Student: The target is a phage ABA sandwich domain-containing protein from Virgibacillus: MDNRKIDQLVAEKVMGWKVFEYKNINTTVIDDGEFLVEIEEFKPSERIEDAWNVVEKIGKDFTMNTVNEYDIHVKAGKLELIGQYHCNINGFHVYDKSAPLAICKAALKTVGVEV

The starting design is a 70-residue minibinder: QSIADMSPEQLVEYDRGTEQNRTRLLSLLRQTAEARRQAARGERGARARARRLNSEARPAIAAMRRLLNQ

Co-folded model of the target and the binder:
Amino acid sequence: MDNRKIDQLVAEKVMGWKVFEYKNINTTVIDDGEFLVEIEEFKPSERIEDAWNVVEKIGKDFTMNTVNEYDIHVKAGKLELIGQYHCNINGFHVYDKSAPLAICKAALKTVGVEV
Amino acid sequence: QSIADMSPEQLVEYDRGTEQNRTRLLSLLRQTAEARRQAARGERGARARARRLNSEARPAIAAMRRLLNQ
Repeated sequence: MDNRKIDQLVAEKVMGWKVFEYKNINTTVIDDGEFLVEIEEFKPSERIEDAWNVVEKIGKDFTMNTVNEYDIHVKAGKLELIGQYHCNINGFHVYDKSAPLAICKAALKTVGVEV
Repeated sequence: QSIADMSPEQLVEYDRGTEQNRTRLLSLLRQTAEARRQAARGERGARARARRLNSEARPAIAAMRRLLNQ
């Protein structure tokens, strides 16, 4: 699932905003009740400030910490240490190299969206 | 009315109307994005500007939906 689709799902399913797709002109518009803007103005998968708005909207238990993880698919027997974020929103756990993505994926799990 | 049923003259006017509505919609969306950023900075009047822009944007959206459904 690409970041644009994640951003759109977060806007619609988590934030409760209206989303209008106009594929003929390659434009997606979100309506948060106050502003009508293009989806490019809301990128919680890429921008931590937008992801923080998602956290505040959910208003449930949120924790995030850094973790180290080895890549067990390392060729030739070498282990590579990978830093990741562990995000927990209301008991839904996600690990991702991107903090904004970890937040988005955990948030989508809280509303039953498979990520 | 189907696009396939249009005369050449109707197609020209349809294209012009669609482009005008697209340009208007995109312009309104960009102004609303600026108002949103202004509101985030606490600038006075930003939300009133957004309400005015929305009153124009919602009809532009409706007009675009009618044109694209043909």

How does it sit on the target?

Tutor: Two binder helices lie against the target's strands and adjoining loops. Binder L29 and I61 meet target L36, while binder T32, R36 and A50 gather around target F35. Binder R37, R47 and R58 form salt bridges with target E41, E34 and D31, respectively. All structures and effects here are computed predictions about the interface, not measurements.

Student: Binder R58, in helix 2, touches target L36 as well as D31. What does R58I do?

Tutor: Predicted affinity falls. The mutant has no reliable pose, so its contacts are unknown. Isoleucine branches close to the backbone and may suit this helical site less well than a long, flexible side chain.

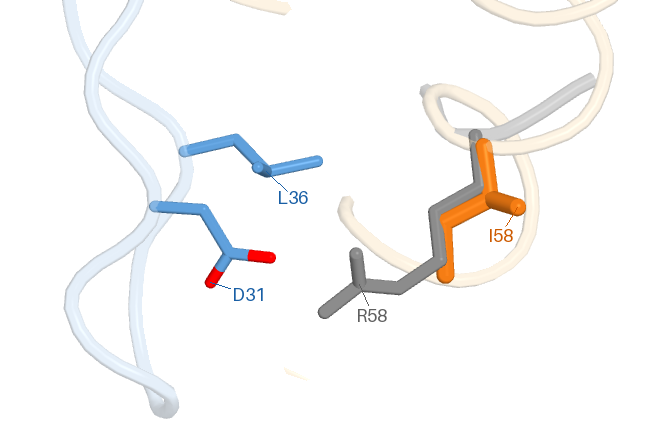
R58I beside target D31 and L36, with the old side chain gray, the new one orange and target residues blue. Only one of the repeated predictions is pictured each time, with dashes for its possible hydrogen bonds; the text goes by what most predictions agree on, which may be fewer bonds.

Student: Binder R51 has no consistent target contact. What about R51F?

Tutor: It is predicted to be harmless, but no improvement. The ring only grazes target F35, and contacts elsewhere are both gained and lost, perhaps cancelling out.

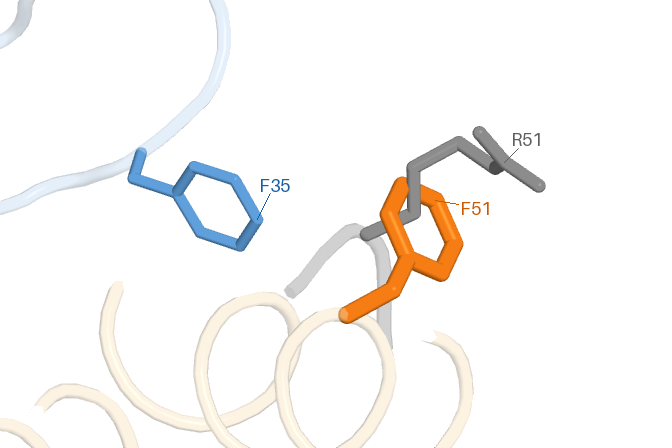
R51F beside target F35.

Student: In helix 1, binder L26 just brushes target T27 and E38. How does L26G fare?

Tutor: It comes out behind in the prediction, with no dependable placement on the target. Such light contacts hardly explain that; glycine may instead loosen the helix.

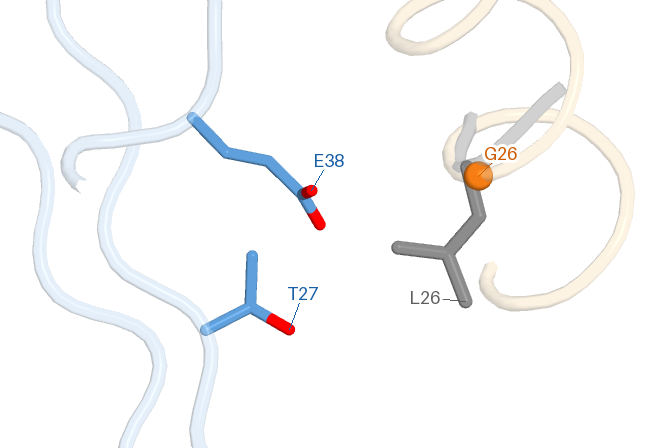
L26G beside target T27 and E38.

Student: And R58G, at the arginine that meets target D31 and L36?

Tutor: Predicted affinity is far lower, and the pose is again uncertain. Glycine leaves nothing to cover target L36 and makes the backbone more flexible, and both probably matter.

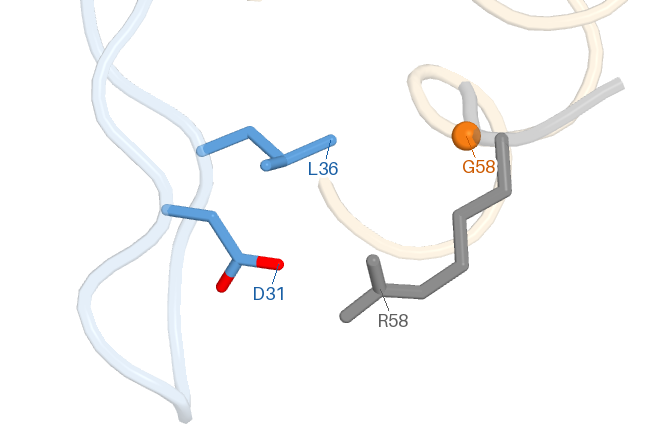
R58G beside target D31 and L36.

Student: Binder T18, in helix 1, makes no lasting contact. What happens with T18I?

Tutor: Predicted affinity rises sharply, and this mutant becomes the parent sequence. I18 rests against I25 in a target loop. Binder R22 gains hydrogen bonds to the target's I25 backbone and T27, and binder L26 settles against target E38, though binder L29 and T32 lose some strand contacts. Pairing the two nonpolar side chains likely anchors this part of the helix.

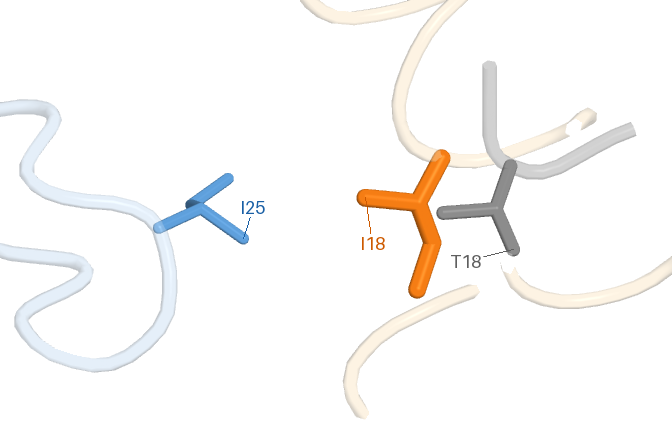
T18I beside target I25.

Student: In this parent sequence, binder I61 in helix 2 touches target F20, Y22, V29 and L36. What about I61F?

Tutor: It comes out ahead in the prediction and joins T18I in the parent sequence. F61 meets the same residues, so the larger ring probably fills this aromatic, nonpolar patch better. Elsewhere, binder R65 gains a hydrogen bond to target Y22, binder R36 a salt bridge to target D32, and binder A33 a contact with target E41.

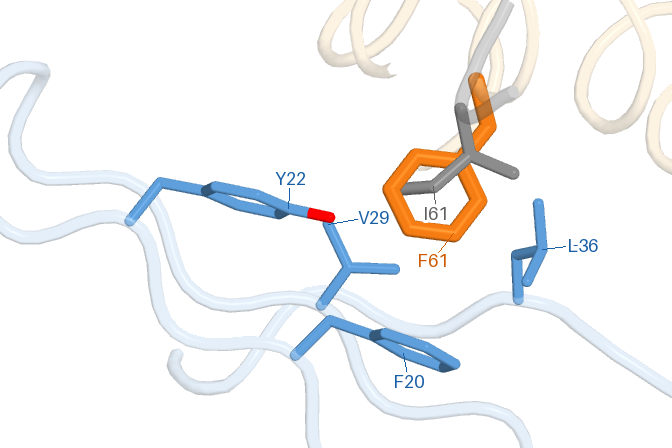
I61F beside target F20, Y22, V29 and L36.

Student: Binder R22 lies against target I25 and hydrogen bonds to its backbone and to T27. What does R22F do?

Tutor: It is predicted to be harmful. The ring touches both residues but makes neither hydrogen bond, and binder I18 loses target I25. This spot seems to prefer a flexible hydrogen bond donor.

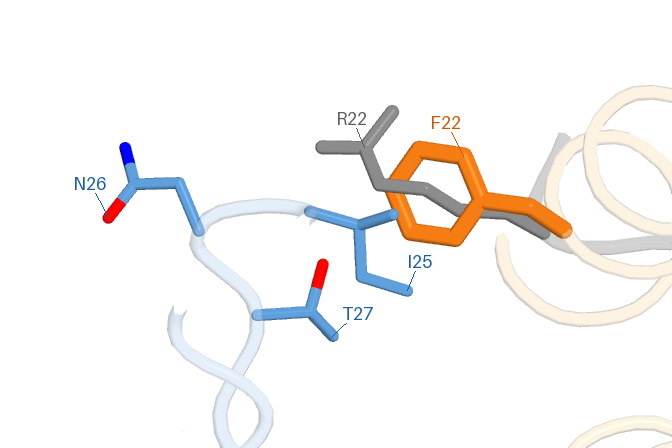
R22F beside target I25, N26 and T27.

Student: And R22K, at that same partner of target I25 and T27?

Tutor: Predicted affinity holds about steady. Lysine keeps the I25 contact and backbone hydrogen bond, although the T27 bond and binder I18's contact disappear. Comparison with phenylalanine suggests that the backbone bond is the useful part. The parent sequence keeps R22.

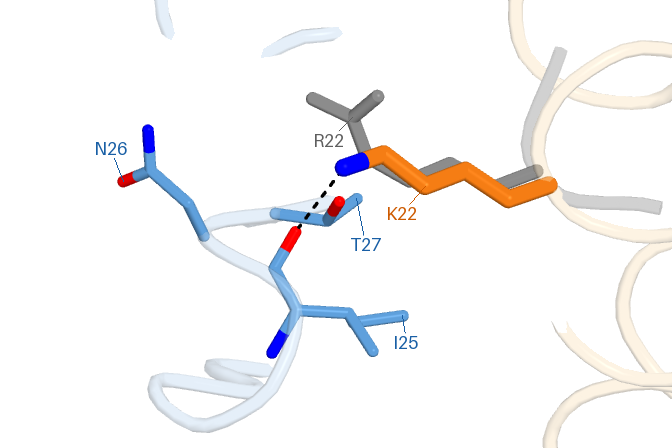
R22K beside target I25, N26 and T27.

Student: Binder N54, in helix 2, touches target F35 and hydrogen bonds to the backbone at E34 and L36. How about N54H?

Tutor: It comes out level in the prediction. Histidine keeps the L36 bond and lies against F35 and L36. That packing may offset the loss of binder A50's contact with F35 and of the E34 backbone bonds from binder positions 54 and 58.

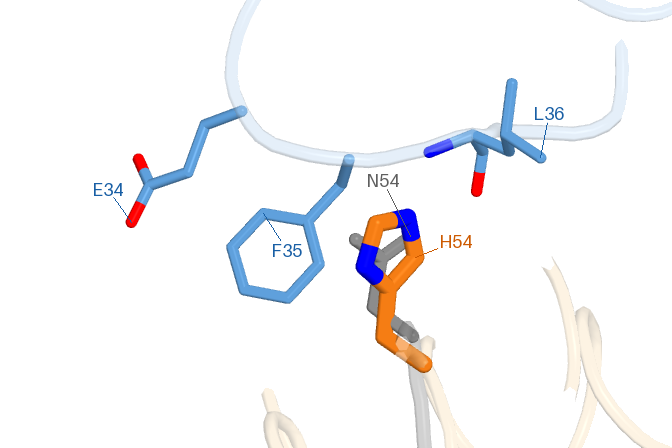
N54H beside target E34, F35 and L36.

Student: Binder R47 forms a salt bridge with target E34. What if R47E reverses the charge?

Tutor: The substitution is predicted to be harmless. The bridge goes, and glutamate only skims target F35. That ion pair may be worth little because water competes for both charges.

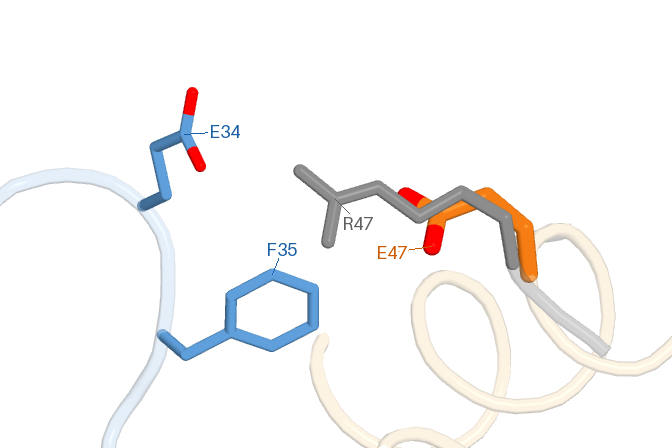
R47E beside target E34 and F35.

Student: Back at binder N54, with its backbone bonds and its contact with target F35, what does N54M do?

Tutor: Predicted affinity hardly moves. Methionine gives up the hydrogen bonds and lies along target F35 and L36, so nonpolar contact can apparently stand in for them.

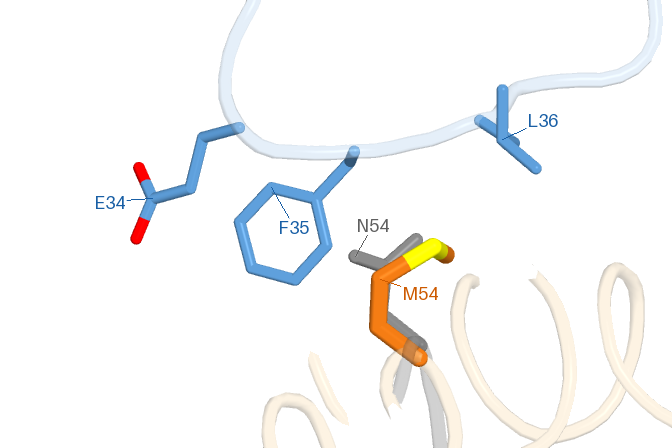
N54M beside target E34, F35 and L36.

Student: Binder R37, in helix 1, pairs with E41 in a target helix. And R37L?

Tutor: The prediction is essentially unchanged. Leucine finds no regular partner on the target, which suggests that this salt bridge is dispensable too.

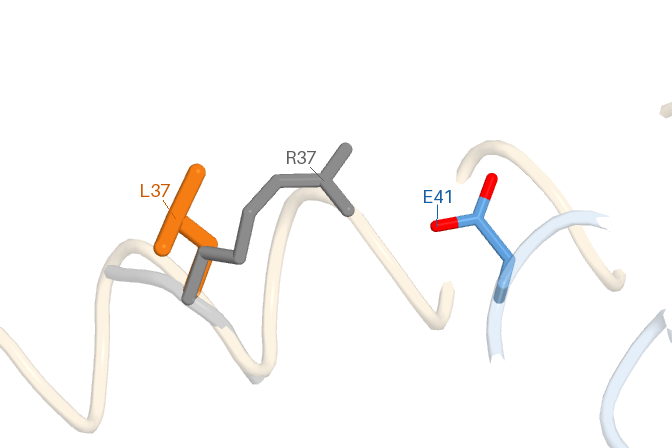
R37L beside target E41.

Student: Binder R65, in helix 2, touches target F20 and hydrogen bonds to Y22. What about R65L?

Tutor: It roughly ties with the parent sequence in the prediction. Leucine sits against target Y22, while binder M64 loses its contact with that ring, so this looks like an even trade.

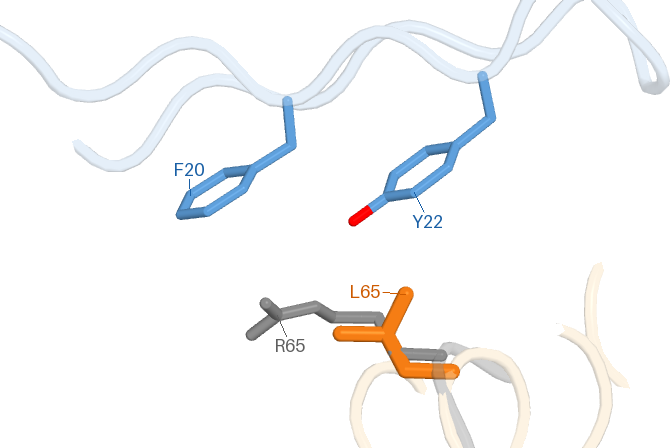
R65L beside target F20 and Y22.

Student: Binder R58 now hydrogen bonds to the target's E34 backbone, besides meeting D31 and L36. How does R58Q fare?

Tutor: Predicted affinity is about the same. Glutamine retains only the L36 contact, and binder F61 loses target Y22. A helix-friendly side chain covering L36 may be enough. Isoleucine and glycine are compared with the starting design, however, so the different parent sequence could also contribute.

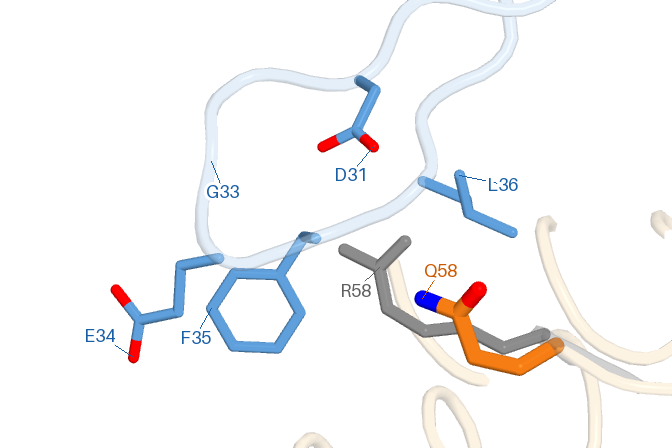
R58Q beside target D31, E34 and L36.

Student: What about R58K, which keeps the positive charge of the arginine paired with target D31?

Tutor: It is predicted to be harmless, with no gain. Lysine touches target L36 without bridging to D31, again suggesting that shape matters more here than charge.

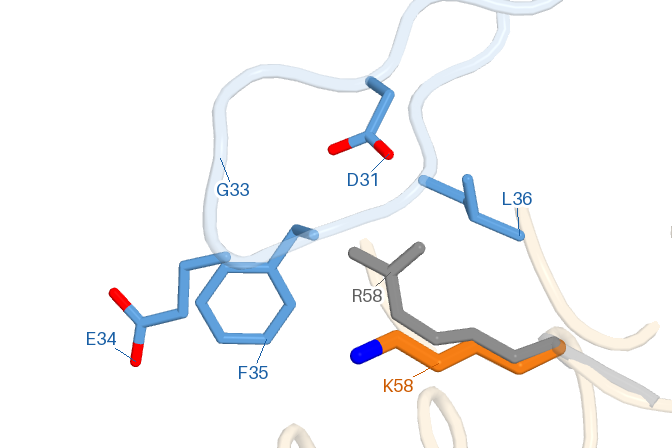
R58K beside target D31, E34 and L36.

Student: Next door, binder A57 makes only glancing contact with target L36. What does A57M do?

Tutor: Predicted affinity falls steeply. Methionine does reach target L36, and binder L29 gains target V37. But binder I18 loses target I25, binder R22 its bond to target T27, and binder L26 its contact with target E38. The extra bulk probably shifts the binder and pries that stretch of helix 1 away.

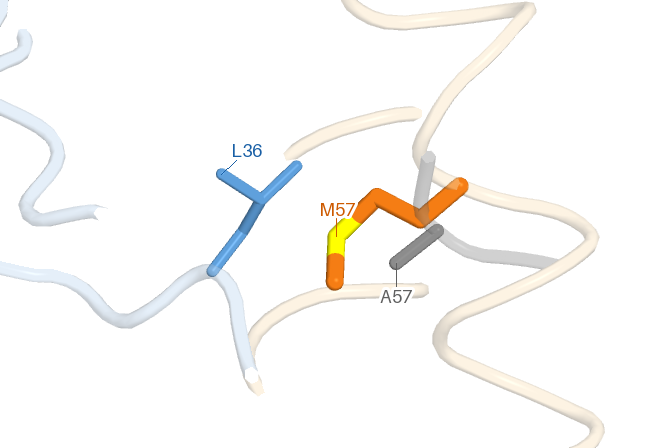
A57M beside target L36.

Student: Binder A48, in helix 2, has no persistent target contact. And A48G?

Tutor: It makes no real difference to the prediction. Glycine has no stable contact either, and the helix seems to tolerate it here.

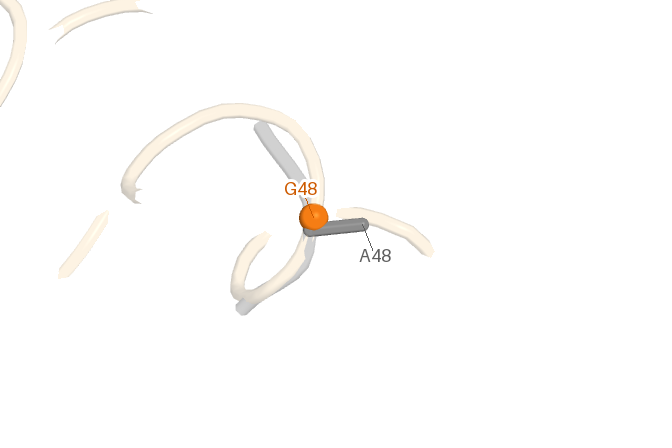
A48G, with no target residue near enough to be drawn.

Student: Which sequence ranks highest overall?

Tutor: T18I+I61F, which comes out far ahead of the start in the prediction and has a confidently modelled interface: QSIADMSPEQLVEYDRGIEQNRTRLLSLLRQTAEARRQAARGERGARARARRLNSEARPAFAAMRRLLNQ

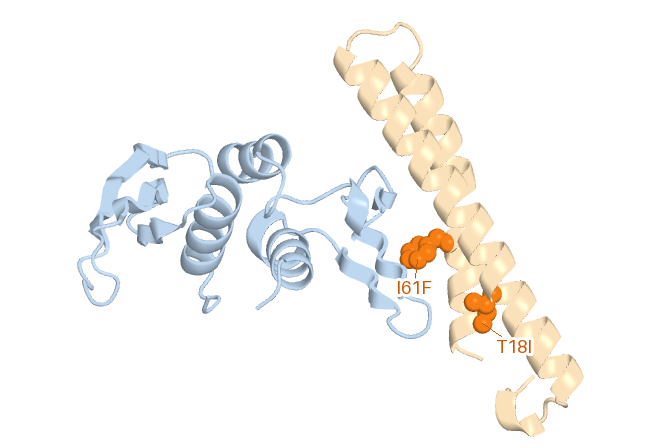
The whole final complex, with the target pale blue, the binder pale orange and the T18I+I61F side chains as orange spheres.

Student: So what does this target want from a binder?

Tutor: The predictions favor nonpolar contact in two places: isoleucine at binder position 18 against target I25, and phenylalanine at 61 against target F20, Y22, V29 and L36. They also favor arginine or lysine at binder position 22, able to reach the target's I25 backbone, and a long, flexible side chain at 58 to cover target L36. Binder L29, T32 and R36 sit in the interface too, but no substitution tests them.

Binder positions 37, 47, 54 and 65 accept the individual substitutions tried, so an acidic target surface need not make every salt bridge valuable. The predictions argue against glycine at binder position 26 or 58, isoleucine at 58, phenylalanine at 22, and methionine's bulk at 57, where a small side chain appears to let both helices sit against the target.